# Designing a minibinder for a DUF1376 protein

The target is a DUF1376 domain-containing protein from Bradyrhizobium.

Target sequence: MVKLPWFPIHVGDYLADTGHLSPAQHGAYMLLLLHSWKTGALADDDEQLANITRMTADEWRANRATLLRFFHKDCNEGWRSARLEHERQRAQETSQRRSLAGSKGGTKSAMNRLLKK

Starting minibinder: DDDDDDDAGIVIRVYVDEFEDEDGDEYYKLKLKVNKGKKKKKNARRILKLFKKGLILQSVDKVYVDEDDDDVLIIIIKKLN

Folding the sequences together gives this model.
Amino acid sequence: MVKLPWFPIHVGDYLADTGHLSPAQHGAYMLLLLHSWKTGALADDDEQLANITRMTADEWRANRATLLRFFHKDCNEGWRSARLEHERQRAQETSQRRSLAGSKGGTKSAMNRLLKK
Amino acid sequence: DDDDDDDAGIVIRVYVDEFEDEDGDEYYKLKLKVNKGKKKKKNARRILKLFKKGLILQSVDKVYVDEDDDDVLIIIIKKLN
Repeated sequence: MVKLPWFPIHVGDYLADTGHLSPAQHGAYMLLLLHSWKTGALADDDEQLANITRMTADEWRANRATLLRFFHKDCNEGWRSARLEHERQRAQETSQRRSLAGSKGGTKSAMNRLLKK
Repeated sequence: DDDDDDDAGIVIRVYVDEFEDEDGDEYYKLKLKVNKGKKKKKNARRILKLFKKGLILQSVDKVYVDEDDDDVLIIIIKKLN
């Protein structure tokens, strides 16, 4: 599986979309983004989402509408961020092309560059 | 895709690493880095401060800040799930 070293926060979009969030809600949103980035989706399970955001069940219920508006529900898979899925797919396609093209020699050189970072 | 920022794609890169301590507890190590350049970075730095504050509020005794620079935040968070 492709390792994805980072995801972007586009500064203009973030500020435009999150002006209504409290500092704690920014933290909770970041935790949701991290989980989604690492696992692909957020389960549609309020207990799991409360755990991810470090909220009690009551706190999560009070915040879920505000926070989940940044995601969309896939009827089979829970909540997904289209932007994060796009970034994951692009990274997978690049890795597949590189593997096909560089089966000899160049893999070691590329690995050394990645490790030094 | 971004029309609000004249600096054309000022981005915070969120590097996510994971590690496990000797007790089996798992952690995220986050590096949030404003991309390089001469462009204005006040809004990006404001977002870094919001993330730092928010992550500390949500993780209280399970976070520590390893680096807090104008353009870089490194923060370690104990995973719960």

Every structure and change in binding described here is a computer prediction, with no laboratory measurement behind it.

## The first strand and the periphery

The first step is D1Y + V16->L + N81->T, where D1->Y changes the binder's first residue. Both ends of the binder lack steady target contacts, while V16, in its first strand, makes a backbone hydrogen bond with target P5 and rests against F7, L34 and K38. The variant is expected to bind about as well as the starting design, which remains the running best. L16 keeps the hydrogen bond and still meets L34 and K38, so losing F7 appears tolerable.

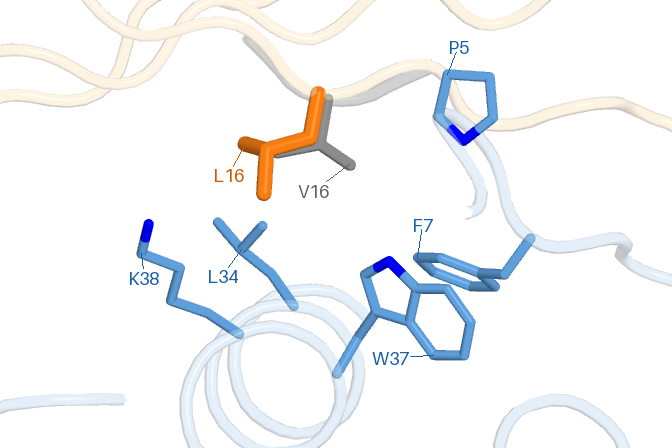
Binder V16->L, with the old side chain in gray, the new one in orange, and target P5, F7, L34, W37 and K38 in blue. Only one of the repeated predictions is pictured each time, with dashes for its possible hydrogen bonds; the text goes by what most predictions agree on, which may be fewer bonds.

Next comes L57->M + K78->E. L57, in the binder's helix, lies against target P23 and A24, and K78 hydrogen-bonds through its backbone to target R54. Predicted binding hardly moves, and neither substitution is kept. Methionine covers the same residues, and E78 makes the same bond. A backbone interaction can survive a charge reversal, which may explain the tolerance.

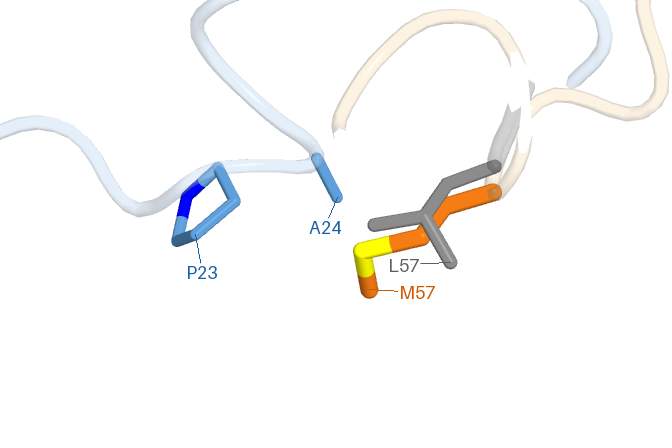
Binder L57->M beside target P23 and A24.

D23->N + D25->N removes negative charge from binder positions that have no steady target contact. No real change in binding is expected, and the pair is set aside. The asparagines make no contacts either, so charge here probably matters little.

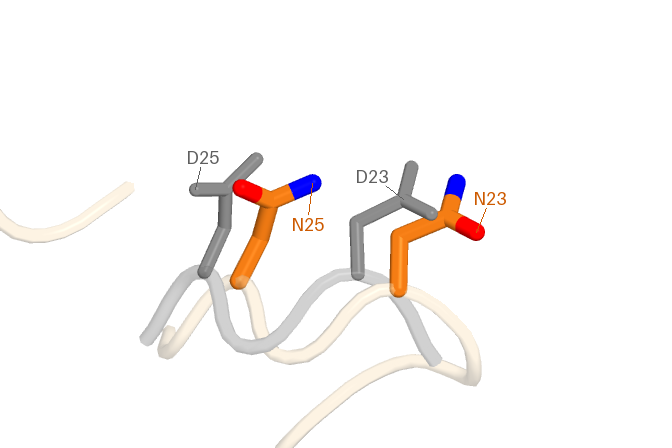
Binder D23->N + D25->N, with no target residue near enough to show.

In D1->H + I10->F + R46->K, the main contact residue is binder I10, which touches target V11 and shares a backbone hydrogen bond with it. D1 is free, and R46 only brushes target L15. The result is predicted to match the running best, which stays unchanged. F10 loses the side-chain contact but keeps the hydrogen bond, perhaps the more important interaction. H1 and K46 make no steady contact.

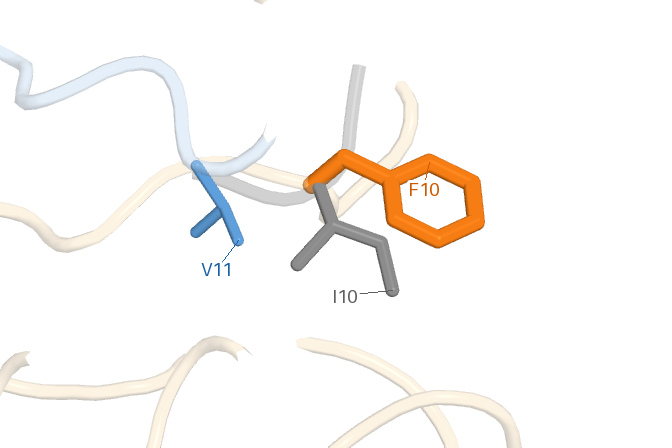
Binder I10->F next to target V11.

## The sheet face and the region around target R54

L30->D + A44->I alters a leucine in the binder's second strand that sits against target L34, and a helix alanine that grazes target V11. This design is expected to be a much weaker binder and is dropped. The binder shifts, neither new residue holds a contact, and the salt bridge from binder E18 to target K38 disappears. Burying aspartate against a leucine is a likely cost, though the bulkier I44 could also disturb the fold.

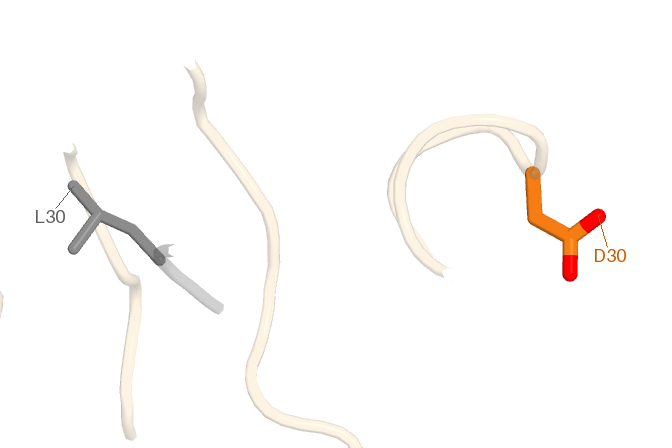
Binder L30->D, with the old binder overlaid on the new pose and no target residue close enough to draw.

S59->H + K78->R involves two binder neighbors of target R54: S59 touches it lightly, and K78 supplies the backbone hydrogen bond. The prediction is essentially level, so the starting design stays. H59 has no steady contact and R78 only skims R54, suggesting that this bond is dispensable.

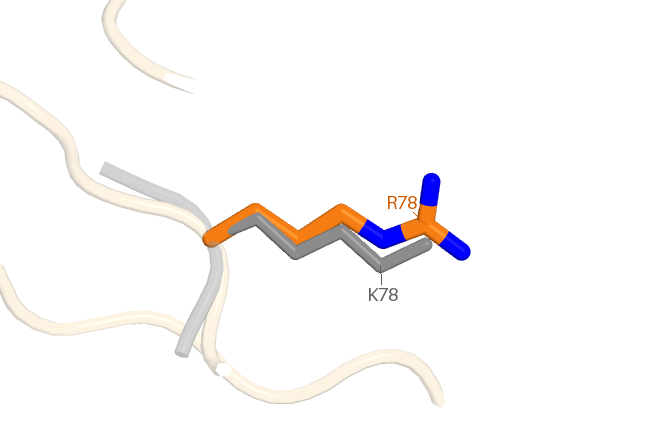
Binder K78->R, with the old binder overlaid on the new pose and no target residue in drawing range.

The next step is L55->M + L80->P. Binder L55 nestles against G27, M30 and L31 on a target helix, while L80 leans on target R54. Binding is expected to stay about the same, and the pair is not adopted. M55 retains M30 and L31, P80 loses its contact, and binder Q58 picks up L31. Enough nonpolar coverage seems to remain in this setting.

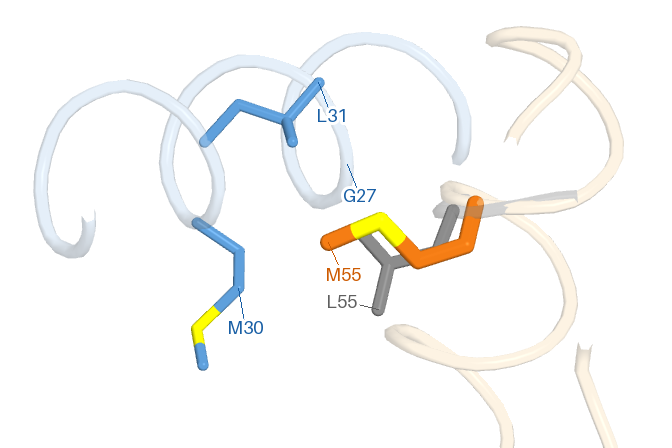
Binder L55->M against target G27, M30 and L31.

## The paired strand and the target's helices

I10->L + R13->N + V16->I works along the binder segment that pairs with the target's strand. I10 meets target V11, R13 lies against W6, and V16 contacts P5, F7, L34 and K38. The combination is expected to be a stronger binder, and all three substitutions enter the running best.

L10 and N13 preserve their predecessors' contacts, while I16 keeps those of valine and adds target W37. Elsewhere, binder F51 gains target H26 and binder V60 gains L31. Isoleucine has valine's strand-friendly branching plus an extra carbon, so it may fill this spot better, although the step cannot assign credit to one substitution.

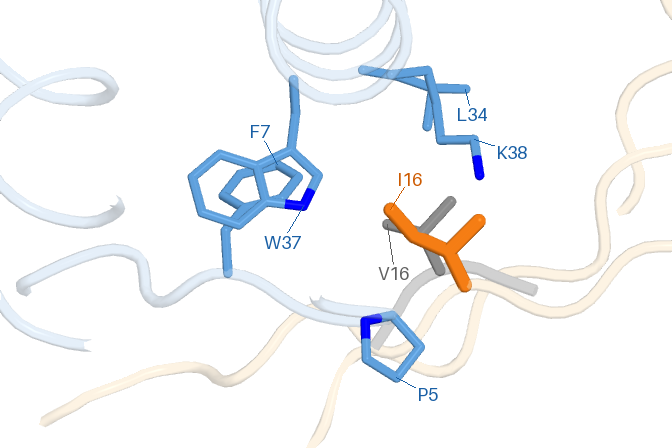
Binder V16->I among target P5, F7, L34, W37 and K38.

Q58->N + I77->L follows. Binder Q58 touches target G27 and R54 and hydrogen-bonds to the backbone of T53, while binder I77 rests on target L31. No appreciable difference in binding is predicted, and the running best holds. The shorter N58 keeps only the hydrogen bond, and L77 still covers L31. Glutamine's other contacts may therefore contribute little.

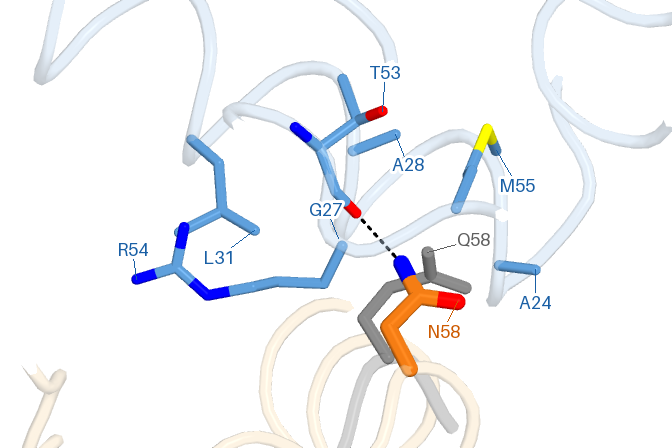
Binder Q58->N with nearby target residues including G27, T53 and R54.

Y28->Q + I77->E places polar side chains where binder Y28 covers target L34 and K38 and binder I77 covers L31. A weaker binder is expected, so neither is kept. Q28 merely grazes L34, and E77 leaves L31, though its backbone bonds to target R54. That bond probably cannot repay the lost nonpolar contact with the target's helix.

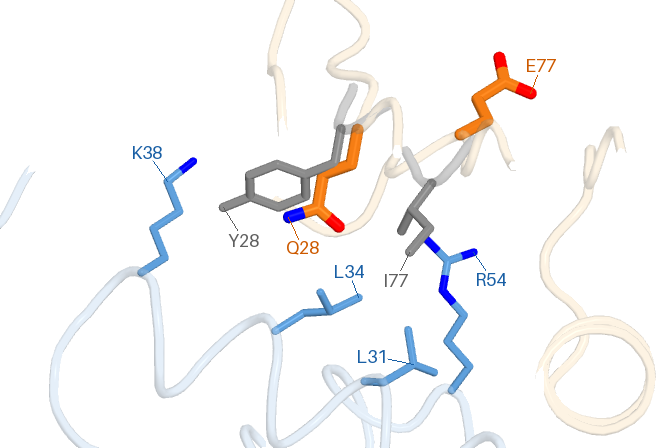
Binder Y28->Q + I77->E near target L31, L34, K38 and R54.

## The binder's helix and neighboring strands

In L32->R + I47->V, binder L32 starts out against target M30, and the helix residue I47 spans target V11, Y14 and L15. The variant is expected to be a far weaker binder and is discarded. R32 still reaches M30 but brings a charge into a nonpolar spot, while the smaller V47 loses V11. Either change could be responsible.

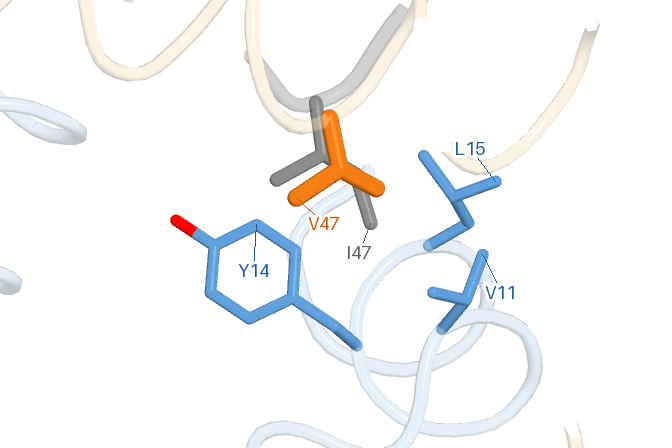
Binder I47->V beside target V11, Y14 and L15.

Y15->F + L55->M removes the hydroxyl from binder Y15, which contacts target W6 and L115, and revisits binder L55, now against target G27 and L31. The prediction is for a much weaker binder, and the running best stands. F15 keeps only W6, and M55 trades its contacts for target M30. Since methionine was tolerated earlier, the cause may be Y15->F or the changed context. The contacts do not fully explain so large a drop.

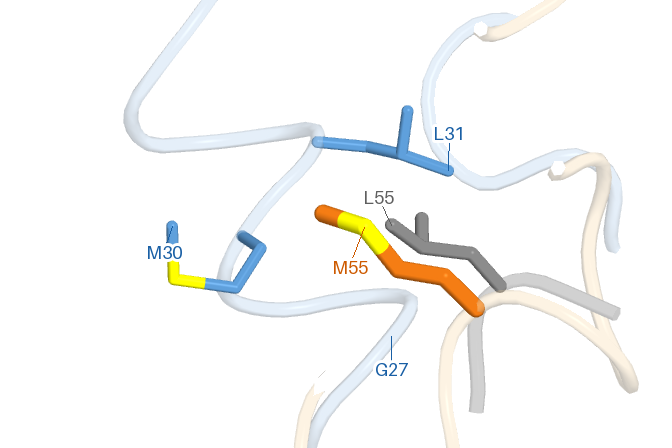
Binder L55->M with target G27, M30 and L31.

K53->F + L55->K + L57->H rewrites a stretch of the binder's helix. K53 touches target P23, L55 covers G27 and L31, and L57 meets P23 and A24. This too is expected to be a far weaker binder, and it is rejected. The pose moves, F53 and H57 have no steady contacts, and K55 only brushes P23. Even the backbone bond from binder I16 to target P5 is lost. Replacing both leucines with polar residues plausibly unseats the helix.

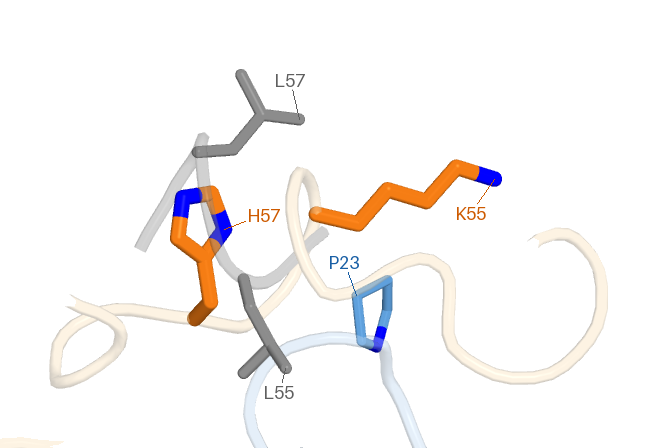
Binder L55->K + L57->H near target P23, with the old binder overlaid on the new pose.

V11->G + G54->F + L80->H touches separate parts of the binder. V11 lies against target P8 and H10, G54 just skims P23, A24 and G27, and L80 contacts N51 and R54. The design is expected to be a much weaker binder and goes no further. In a shifted pose, F54 presses against target P23, H26 and M30, while G11 and H80 make only faint contacts. The large ring may wedge the helices apart, and glycine may loosen the strand.

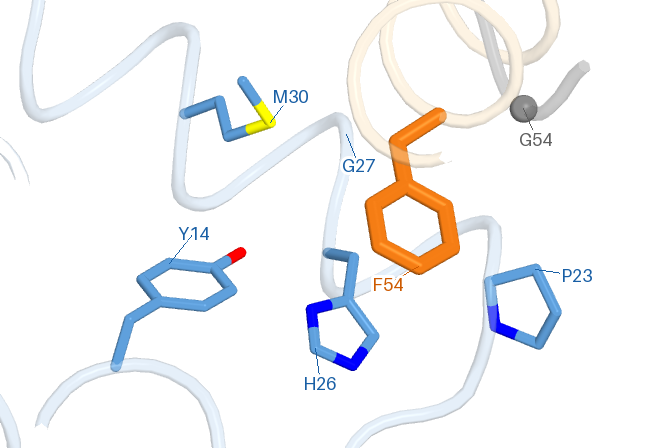
Binder G54->F among target Y14, P23, H26, G27 and M30, with the old binder overlaid on the new pose.

V11->T + Q58->L exchanges polarity in opposite directions. Binder V11 contacts target P8 and H10, while Q58 touches target G27 and R54 and bonds to the T53 backbone. A stronger binder is expected from this pair, which joins the running best.

T11, branched like valine, keeps the same contacts. L58 gives up the hydrogen bond and settles against target G27, A28 and M55. Small glycine and alanine residues leave room on a helix surface, and leucine plausibly fills it better than an amide does. Threonine may also contribute, since neither change is tested alone.

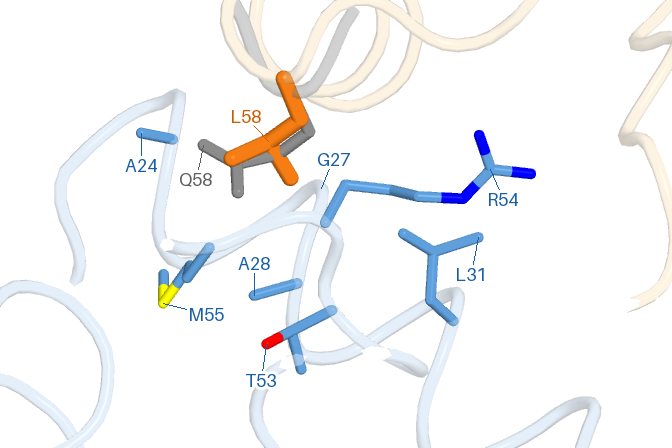
Binder Q58->L with surrounding target residues including G27, A28, T53, R54 and M55.

F51->T + G54->T + L57->I puts beta-branched residues into the binder's helix. F51 reaches target I9, Y14, H26 and M30, G54 skims P23, A24 and G27, and L57 touches A24. The outcome is expected to be a far weaker binder, so none is retained. T51 hydrogen-bonds to H26 and keeps M30 but loses I9 and Y14. T54 meets P23, and I57 has no steady contact. Losing the aromatic ring is a likely cost, and branching near the backbone may also destabilize the helix.

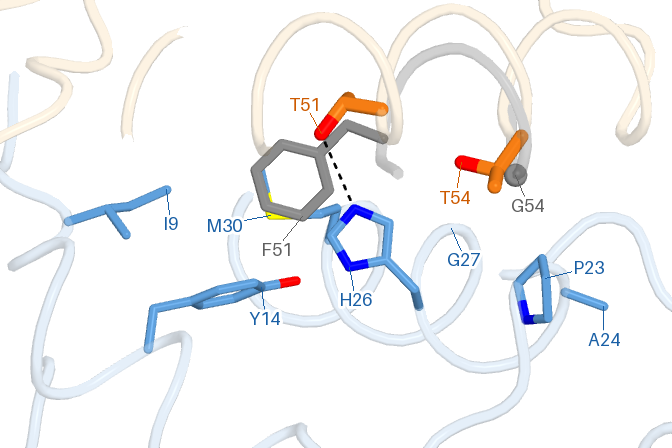
Binder F51->T + G54->T facing target I9, Y14, P23, H26 and M30.

## The strands and the end of the helix

D17->Y + V34->I changes binder strand residues with no steady target contact. Predicted binding is about unchanged, and the pair is left behind. Neither replacement engages the target, which probably explains the indifference.

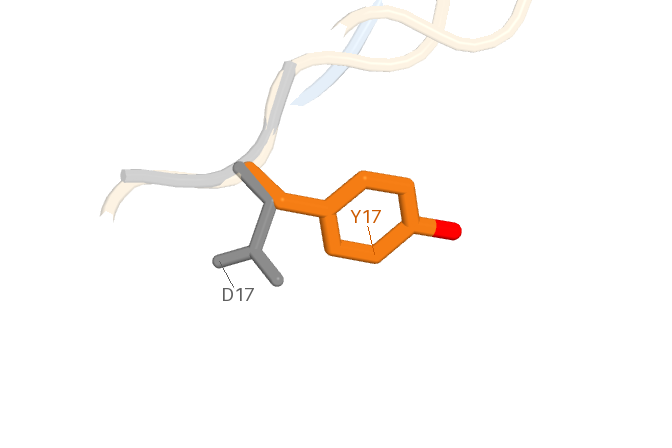
Binder D17->Y, with no target residue close enough to appear.

Next is I16->V + L58->S + K78->R. Binder I16 bonds to target P5 and touches F7, L34 and K38, L58 covers G27, A28 and M55, and K78 bonds to R54. The variant is expected to be a weaker binder and is not kept. Both backbone bonds survive, but V16 retains only L34 among its packing partners, and S58 just grazes target T53 and R54. As R78 was tolerated before, the smaller side chains at 16 and 58 are the likelier cause.

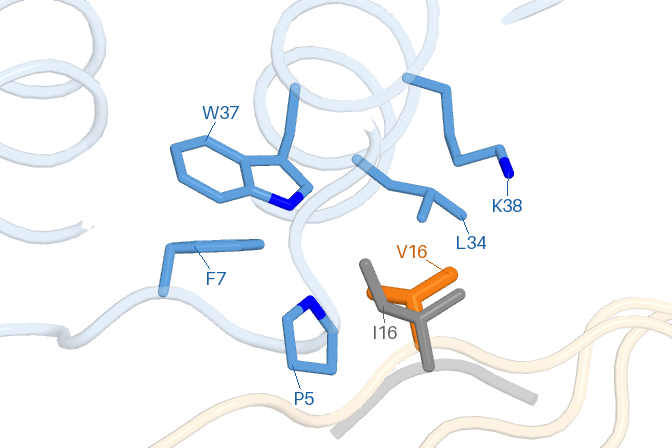
Binder I16->V beside target P5, F7, L34, W37 and K38.

In K53->N + L55->P + S59->V, binder K53 begins against target P23, L55 against G27 and L31, and S59 lightly against R54. A much weaker binder is expected, leaving the running best in place. The pose shifts: N53 loses contact, P55 moves to target P23 and H26, and V59 takes over G27 and L31. Proline cannot donate a helical backbone hydrogen bond, so it may distort this segment.

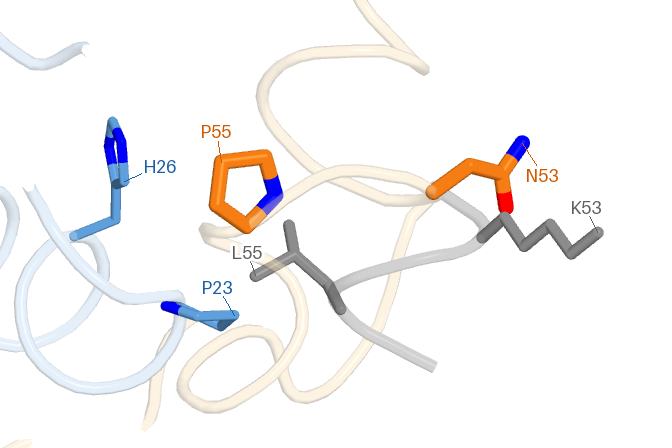
Binder L55->P + K53->N near target P23 and H26, with the old binder overlaid on the new pose.

## The resulting complex

The best design overall carries I10->L + V11->T + R13->N + V16->I + Q58->L. It has a confidently predicted interface and is expected to be a much stronger binder than the starting design.

Final minibinder: DDDDDDDAGLTINVYIDEFEDEDGDEYYKLKLKVNKGKKKKKNARRILKLFKKGLILLSVDKVYVDEDDDDVLIIIIKKLN

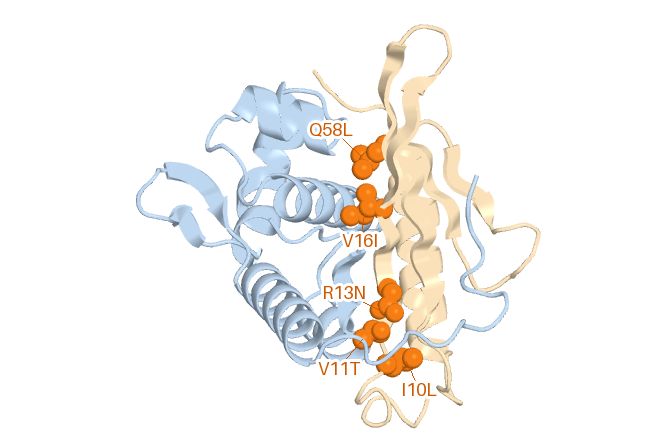
The final complex, with the target in pale blue, the binder in pale orange, and side chains that differ from the start as orange spheres.

## What this target wants

The predictions favor a strand that pairs with the target's backbone, using binder positions 10, 12, 14 and 16 to bond with target V11, I9, F7 and P5. The preferred design has a branched residue at 11, tyrosine at 15 beside target W6, and isoleucine at 16 beside target F7 and L34.

Against the target's helices, they favor nonpolar coverage from binder Y28, L30, L32 and I77 on the sheet, and from I47, F51, L55 and L58 on the helix. Position 51 appears to need a large ring, position 54 the small size of glycine, and position 58 a leucine that can lie over target G27 and A28.

The changes to avoid, all inferred from combined substitutions, are charges in these nonpolar patches, smaller side chains at the main contacts, bulk at binder 54 and proline in the helix. Binder positions 1, 17, 23, 25, 34, 78 and 81 accept the replacements tried with little predicted effect.